An exposed β-strand poses a two-part chemical problem for a binder. Its backbone offers hydrogen bonds only to a partner in the right register, while its side chains can place greasy and charged groups close together. The site on this target, a DUF952 domain-containing protein from Kordiimonas sp., combined such a strand with nearby helices rich in glutamine and glutamate. The binder was a nanobody of 123 residues.

Target sequence: MTEQPIFKLMRQEEWQQTAACTHFSGSADDKRDGFIHFSAGDQVVATAEKYFGDCETLHVLTIDTGKLPADALKWEASRGGALFPHLYAPMPLSAVARHDIVKRKDGGWRQLYEIEGIV

Starting nanobody: QVQLQESGGGLVQAGDSLRLSCAASGRTPNLYTMGWFRQAPGKEREFVAASDEYTSIADSVKGRFTISRNNAKNTVYLQMNSLKPEDTAVYYCVAPVLLSNDDSDVTRVQTYWGQGTQVTVSS

Co-folded model of the target and the binder:
Amino acid sequence: MTEQPIFKLMRQEEWQQTAACTHFSGSADDKRDGFIHFSAGDQVVATAEKYFGDCETLHVLTIDTGKLPADALKWEASRGGALFPHLYAPMPLSAVARHDIVKRKDGGWRQLYEIEGIV
Amino acid sequence: QVQLQESGGGLVQAGDSLRLSCAASGRTPNLYTMGWFRQAPGKEREFVAASDEYTSIADSVKGRFTISRNNAKNTVYLQMNSLKPEDTAVYYCVAPVLLSNDDSDVTRVQTYWGQGTQVTVSS
């Protein structure tokens, strides 16, 4: 079986407050919902364009799912019926395989496709 | 690679002030930001302050701590006033560095931190 990475999108301020922690406890939306929202590779660009259009800079964390608490990661239906990865635990920063900064270009986030695994 | 050197820690009494400094040196990096975290015994590291275009200060120290930066010297300062025993911690300077990629609109990041400087506030 091929295991695909999942991705966390963060705003600059959110990442700054997490940068040297051992765990990420979630964004404001994650805390309200009771789990950390991630995106599969084919969900990242749409998520960025829908929810991060007010940002100039986006932090993208590529997550090795094998380093997440195994029983805490669930794929659950969201609006529209697609399954999204949700983590019901703090995310260990040791699970971050890669960290990229992306600047918005031409009113969008299409340069995200340069990151491995984003389609 | 980047070296971060903190200084200015020490033992003080409650109500005193200290000023911490952190200088970045070595291979001159594309510094993205500079900031401070702290770690009290038995606790996880927590954010204190960062100096970039989105500067912020942790709520627990707002009004008592201020951050400033000398860009010409790649140095960030943390002015700590009205110190309390709960401010006792090792204070770490943190600097995310942009790793250049000539053909990409996407920039990989490497975060560096120093060895820390001890601040101890006695009651």
């Amino acid at each position: 079986m091929t295991e695909q990475p999942i991705f966390k999108l963060m705003r600059q301020e959110e990442w700054q407050q997490t940068a040297a922690c051992t765990h990420f406890s979630g964004s404001a939306d994650d805390k309200r919902d009771g789990f950390i929202h991630f995106s599969a590779g084919d969900q990242v660009v749409a998520t960025a364009e829908k929810y991060f259009g007010d940002c100039e800079t986006l932090h993208v964390l590529t997550i090795d799912t094998g380093k997440l608490p195994a029983d805490a990661l669930k794929w659950e239906a969201s609006r529209g019926g697609a399954l999204f990865p949700h983590l019901y635990a703090p995310m260990p920063l040791s699970a971050v395989a890669r960290h990229d900064i992306v600047k918005r270009k031409d009113g969008g986030w299409r340069q995200l496709y340069e990151i491995e695994g984003i389609v | 690679q980047v070296q971060l050197q903190e200084s200015g820690g020490g033992l003080v009494q409650a109500g005193d002030s200290l000023r911490l400094s952190c200088a970045a040196s070595g291979r001159t990096p594309n510094l993205y930001t500079m900031g401070w975290f702290r770690q009290a015994p038995g606790k996880e590291r927590e954010f204190v302050a960062a100096s970039d275009e989105y500067t912020s200060i942790a709520d627990s120290v707002k009004g008592r701590f201020t951050i400033s930066r000398n860009n010409a010297k790649n140095t960030v300062y943390l002015q700590m006033n009205s110190l309390k025993p709960e401010d006792t911690a090792v204070y770490y300077c943190v600097a995310p560095v942009l790793l250049s990629n000539d053909d990409s609109d996407v920039t990989r990041v490497q975060t560096y931190w120093g060895q820390g400087t001890q601040v101890t506030v006695s009651s």

Residues are numbered sequentially along each chain, not by an antibody convention. All structures and outcomes here were computed, and none was tested experimentally.

In the starting model, the binder's CDR3 ran along target H99 to I101 and reached target K105 and the helix carrying Q111 and E114. CDR1, CDR2 and several framework residues met the target between Q12 and H23. Each variant was made from the baseline, meaning the best design up to that point.

## Variant 1: L31I

L31I ranked higher than the start and became the baseline. Neither leucine nor isoleucine at this CDR1 position kept steady contact with the target, so the interface did not explain the gain. A branch nearer the backbone may have changed the loop's preferred shape.

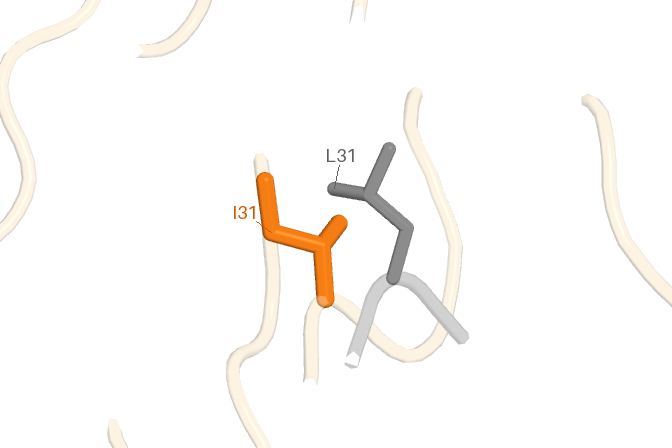
L31I is shown with the old side chain gray and the new one orange; target residues, blue in the close-ups, are too distant to appear here. The close-ups each come from a single predicted structure, whose polar contacts are dashed; the discussion ignores those that don't recur across predictions.

## Variant 2: D52N and L98S

D52N with L98S was predicted to weaken binding greatly, and both were dropped. In CDR2, D52 had hydrogen-bonded to target Q16, while L98 in CDR3 had only grazed target I101. The variant had no reliable placement on the target. Asparagine removed a charge and serine removed hydrophobic bulk, but their effects could not be separated.

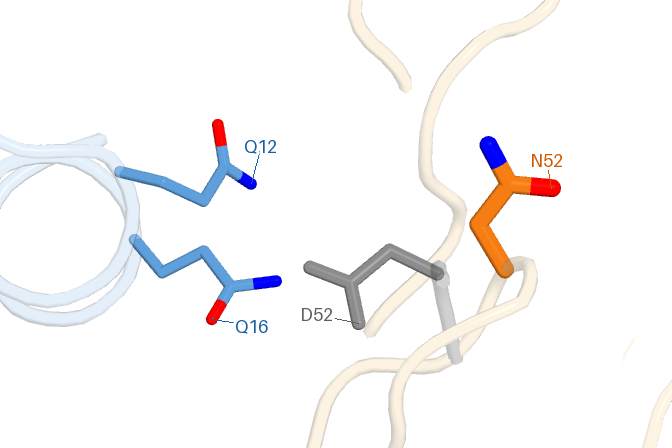
D52N is shown with target Q12 and Q16, with the variant laid onto the earlier design's pose.

## Variant 3: V106S and T107V

V106S and T107V together scored far below the baseline and were discarded. The binder's V106 had nestled against target D100, V102, Q111, E114 and I115, and its T107 had paired backbone to backbone with target I101. No dependable pose remained. A small, polar serine plausibly suited the partly greasy patch poorly, though T107V may also have contributed.

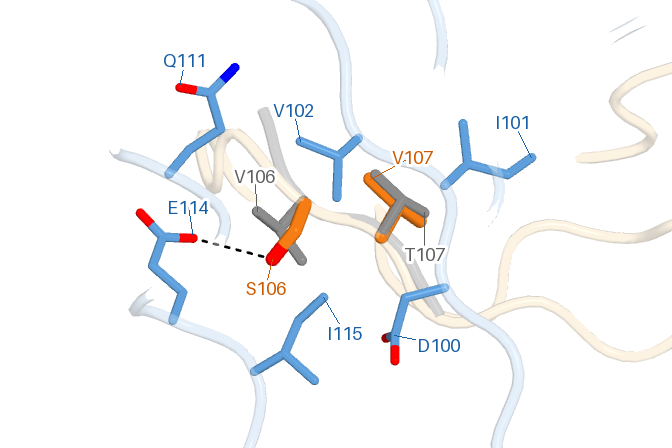
V106S and T107V are shown with target D100, I101, V102, Q111, E114 and I115.

## Variant 4: D105L and V106K

Combining D105L with V106K was expected to hurt badly, so the baseline stood. The binder's D105 had made a backbone hydrogen bond with target K103, a salt bridge with target K105 and contact with target Q111. Leucine could not form that salt bridge, and lysine brought a charge to the spot beside target V102 and I115. Either might explain why the complex became uncertain.

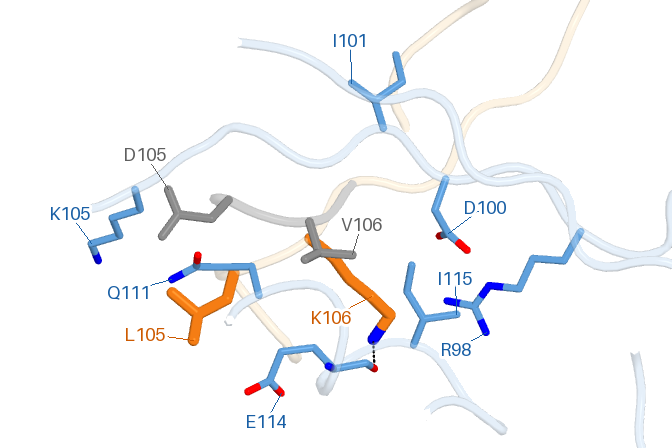
D105L and V106K are shown with target residues including R98, K105, Q111, E114 and I115.

## Variant 5: Y54H and V106M

The variant carrying Y54H and V106M ranked far lower and was set aside. Y54 in CDR2 had no lasting target contact in the baseline, whereas V106 was closely surrounded, and the new complex could not be modelled with confidence. Methionine is hydrophobic but long and flexible. If it caused the loss, shape mattered at 106 as well as greasiness.

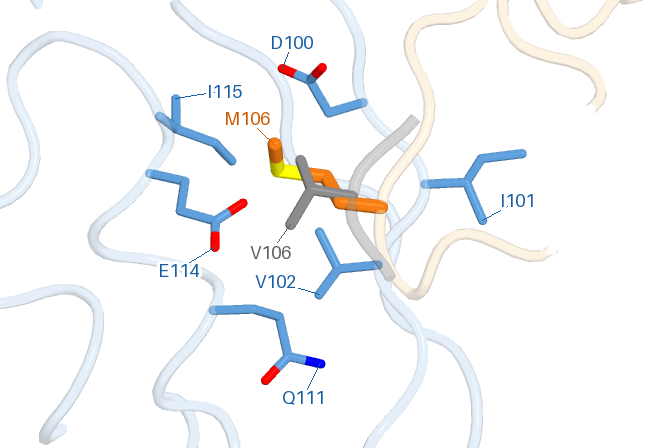
V106M is shown with target D100, I101, V102, Q111, E114 and I115.

## Variant 6: D105E and T107N

D105E with T107N was predicted to strengthen binding, and both were carried forward. The binder's E105 kept the backbone bond to target K103 and still lay against target K105, but lost the salt bridge and the contact with target Q111. N107 preserved the backbone pairing with target I101, and the binder's V109 gained contact with target D100. The salt bridge thus appeared dispensable, although neither edit could be credited alone.

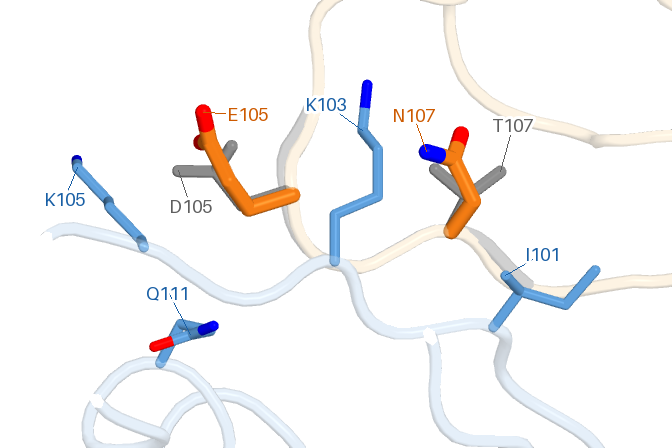
D105E and T107N are shown with target I101, K103, K105 and Q111.

## Variant 7: P96F and V106N

P96F plus V106N was predicted to diminish binding sharply, and neither was kept. In CDR3, P96 had rested on target W15, and V106 on target V102, Q111, E114 and I115. No trustworthy pose emerged. Phenylalanine may have been too bulky, or asparagine's amide may have been costly to bury against hydrophobic side chains.

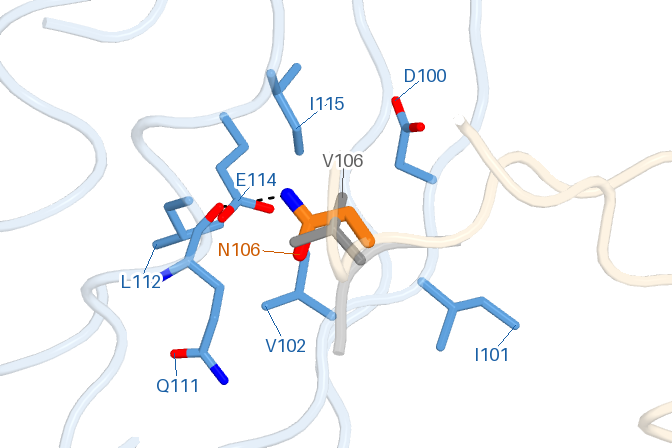
V106N is shown with target residues including V102, Q111, L112, E114 and I115.

## Variant 8: D52S and E105V

D52S and E105V scored about level with the baseline, which stayed in place. The binder's D52 had hydrogen-bonded to target Q12 and Q16, while the shorter serine only brushed Q16. Its V105 retained the backbone bond to target K103 and lay against target K103, K105 and Q111. Unless the edits offset each other, neither acidic side chain was essential. The carbon-rich stems of lysines can offer valine a packing surface.

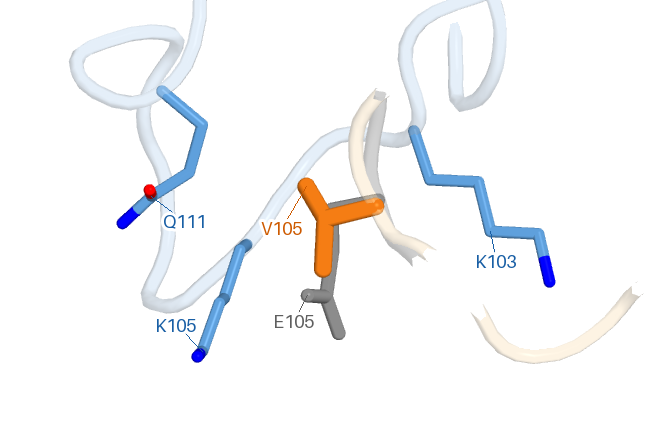
E105V is shown with target K103, K105 and Q111.

## Variant 9: D52S and D102P

Pairing D52S with D102P was expected to help, and this variant became the baseline. The binder's S52 gave up the hydrogen bonds to target Q12 and Q16 for glancing contact. In CDR3, P102 kept the backbone hydrogen bond that aspartate had made to target K103. Proline restricts the backbone and may have steadied the loop. D52S had also appeared in the level variant 8, which hinted at a role for proline without isolating it.

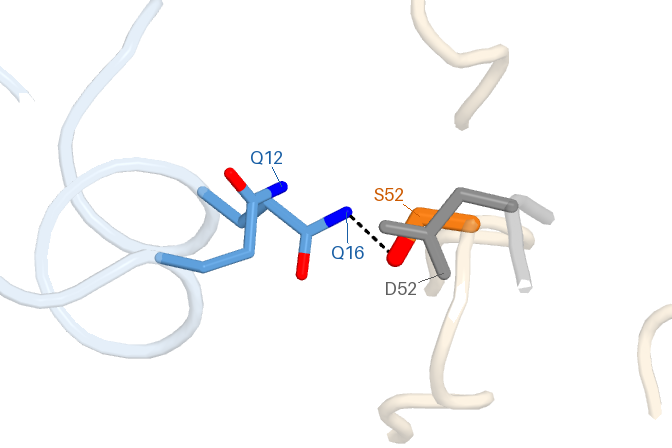
D52S is shown with target Q12 and Q16.

## Variant 10: T55E

T55E left predicted binding essentially unchanged and was not retained. Neither threonine nor glutamate at this CDR2 position engaged the target consistently, so the added charge probably had no partner to attract or repel.

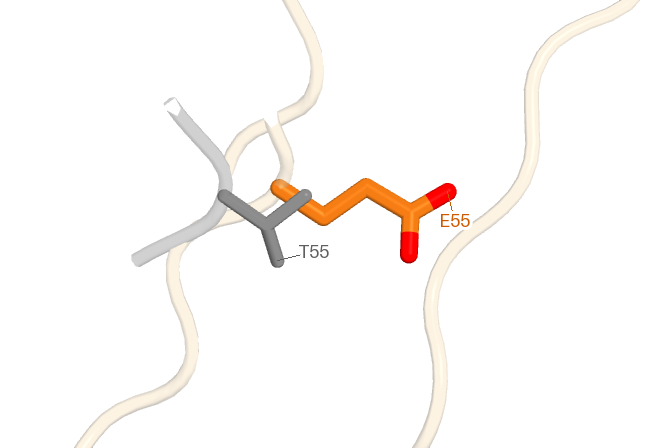
T55E is shown with no target residue near enough to be drawn.

## Variant 11: T33S, I57Y and P96L

T33S, I57Y and P96L together scored above the baseline, and all were carried forward. The binder's P96 no longer had a steady target contact, whereas L96 reached target H99 and I101. S33 lost threonine's faint touch on target Q16, and position 57 stayed clear of the target before and after.

Elsewhere, the binder's R45 gained contact with target A20, and its R108 gained a backbone hydrogen bond to target D100. Binder Y32 lost its hydrogen bond and packing with target Q12, and binder F37 left target A19. Leucine covering the strand's side chains was a plausible source of the gain, but it was not tested alone.

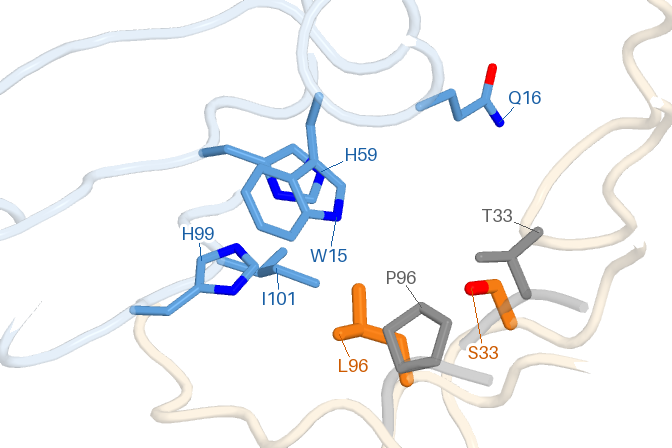
P96L and T33S are shown with target W15, Q16, H59, H99 and I101.

## Variant 12: E105D, N107I and V109H

E105D, N107I and V109H ranked far lower as a set and were dropped. The original residues had paired backbones with target K103, I101 and H99, respectively, and V109 had also covered target H99 and I101. The variant found no convincing pose. Aspartate had been tolerated at 105 earlier, so suspicion fell more on isoleucine at 107 or on the larger, more polar histidine at 109.

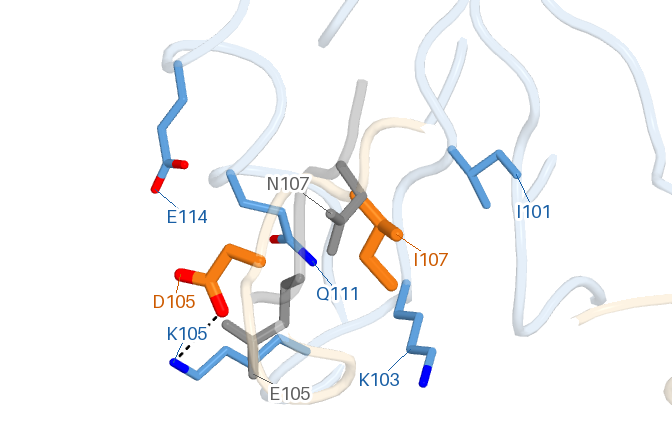
E105D and N107I are shown with target I101, K103, K105, Q111 and E114.

## Variant 13: Y57I, E105S and N107E

Y57I, E105S and N107E were predicted to weaken binding substantially, leaving the baseline unchanged. The binder's S105 hydrogen-bonded to target E114 but lost the backbone bond to target K103 and the packing on target K103 and K105. E107 still paired with target I101, and I57 remained out of contact. Binder V106 and V109 gained contact with target D100, while R108 lost its backbone bond there. Weaker pairing along the strand may have outweighed the new contacts.

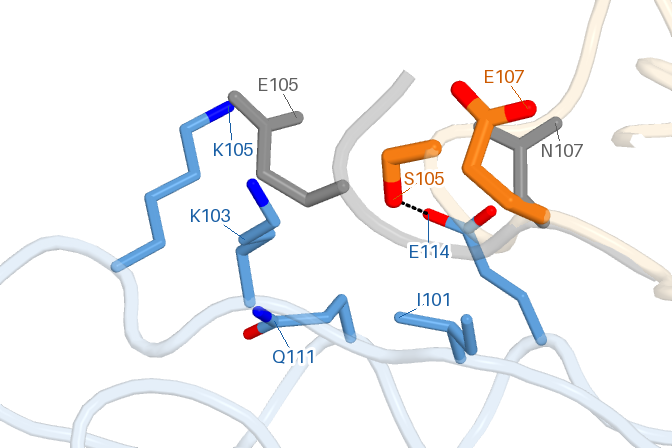
E105S and N107E are shown with target I101, K103, K105, Q111 and E114.

## Variant 14: S104T and N107W

S104T with N107W was expected to hurt, and neither edit was adopted. The binder's S104 had skimmed target K103, whereas T104 lay against target E114. W107 kept the backbone bond to target I101 and added packing on target K103. Farther away, binder F37 and F47 gained contact with target A19 and Q17, respectively, and binder Y54 hydrogen-bonded to target E13. These added contacts did not explain the decline.

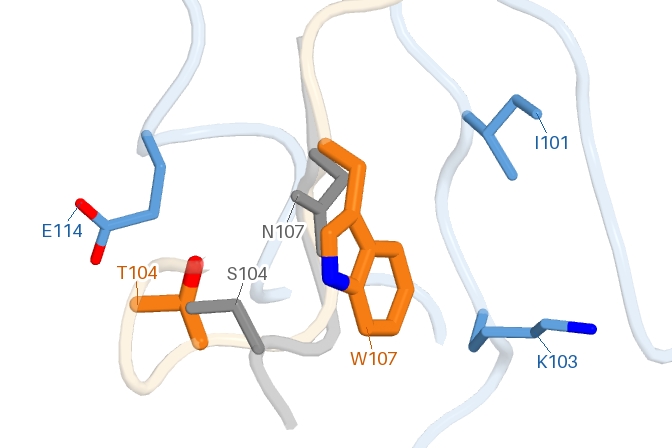
S104T and N107W are shown with target I101, K103 and E114.

## Variant 15: N107S and R108S

The N107S and R108S variant scored below the baseline and was discarded. The backbone bonds to target I101 and D100 survived, and binder L98 and V109 gained contact with target I101 and D100, respectively. Serine at 108 removed a positive charge near target R98, but also lost arginine's packing against it. Arginines can stack despite their like charges, so that contact may have been useful, though N107S could equally have caused the drop.

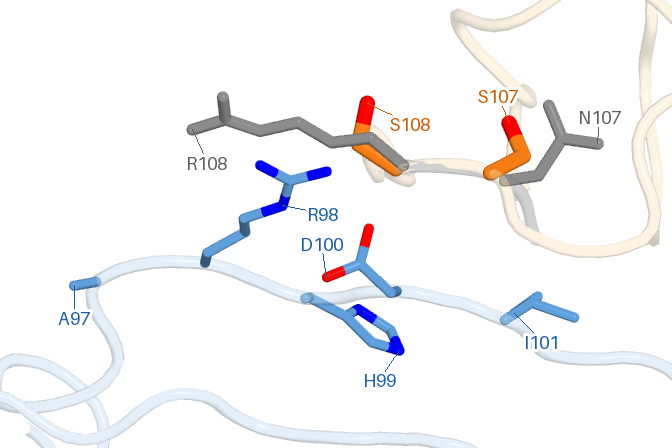
N107S and R108S are shown with target A97, R98, H99, D100 and I101.

## Variant 16: V106K

V106K alone was predicted to diminish binding severely and was not kept. Lysine still touched target V102, E114 and I115, but lost target Q111 and brought its positive charge near target R98. This isolated edit showed that position 106 was sensitive in its own right. Repulsion may have contributed here, while a preference for a compact hydrophobic side chain would also fit the serine, methionine and asparagine variants.

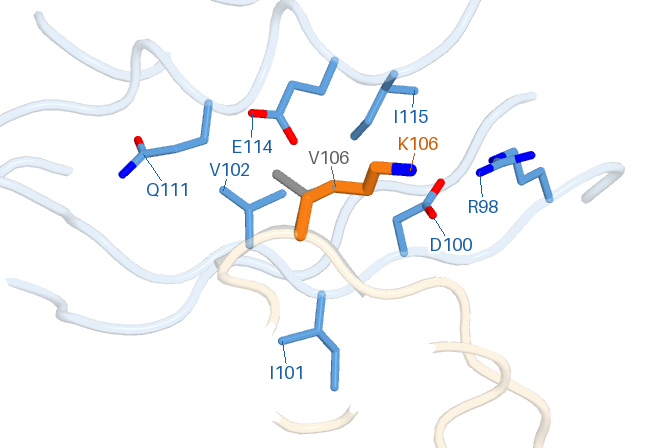
V106K is shown with target residues including R98, V102, Q111, E114 and I115.

## Variant 17: Y32I

Y32I ranked lower, and tyrosine stayed. This CDR1 ring had lain against target I101, which isoleucine hardly reached. Binder E105 also lost its packing on target K103, and binder R108 its backbone bond to target D100, while binder F37 gained contact with target Q17, T18 and A19. The broad ring may have helped seat the nanobody against the strand.

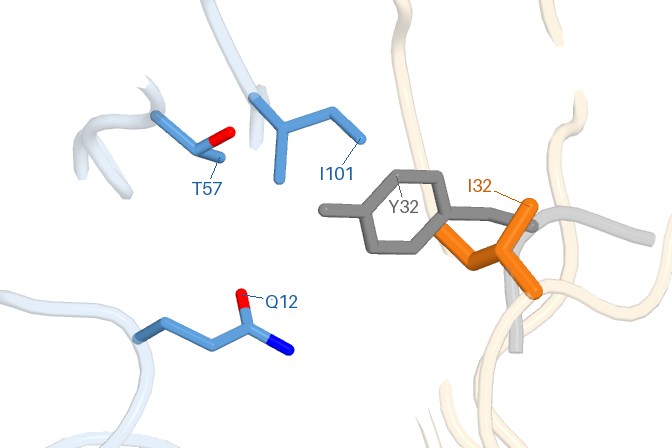
Y32I is shown with target Q12, T57 and I101.

## What the predictions favored

The best design was variant 11, which carried L31I, T33S, D52S, I57Y, P96L, D102P, D105E and T107N. It ranked far higher than the start, and its interface was modelled with confidence.

Final nanobody: QVQLQESGGGLVQAGDSLRLSCAASGRTPNIYSMGWFRQAPGKEREFVAASSEYTSYADSVKGRFTISRNNAKNTVYLQMNSLKPEDTAVYYCVALVLLSNPDSEVNRVQTYWGQGTQVTVSS

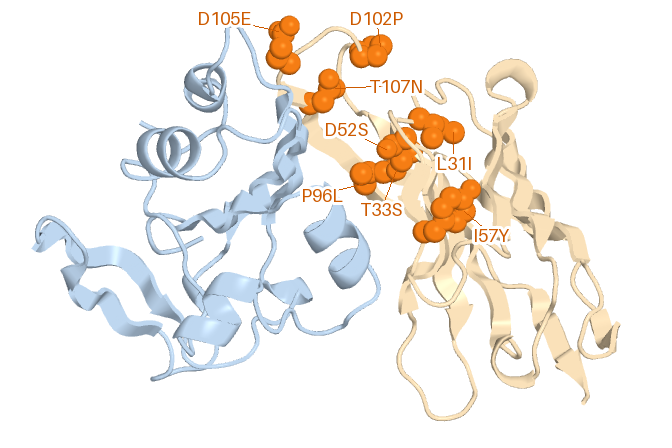
The whole final complex is shown with the target pale blue, the binder pale orange and the side chains that differ from the start as orange spheres.

The predictions favored a CDR3 that followed the target strand, with binder positions 105, 107 and 109 pairing backbones with target K103, I101 and H99, and R108 bonding to target D100. Position 106 was best served by valine, set against target V102, Q111, E114 and I115. Target H99 and I101 suited hydrophobic cover from binder L96 and V109, with the ring of Y32 also on I101. At the helical side, binder F47 and S56 met target Q16, and binder F37, R45 and W113 gathered around target A20.

Position 105 accepted glutamate or valine and did not appear to need a salt bridge. Asparagine at 107, arginine at 108, proline at 102 and serine at 52 belonged to the favored combination, though none was tested alone. The predictions argued against lysine at 106 and isoleucine at 32 and, less directly, against other polar or long side chains at 106. They also discouraged giving up pairing or packing along the strand in exchange for scattered contacts elsewhere.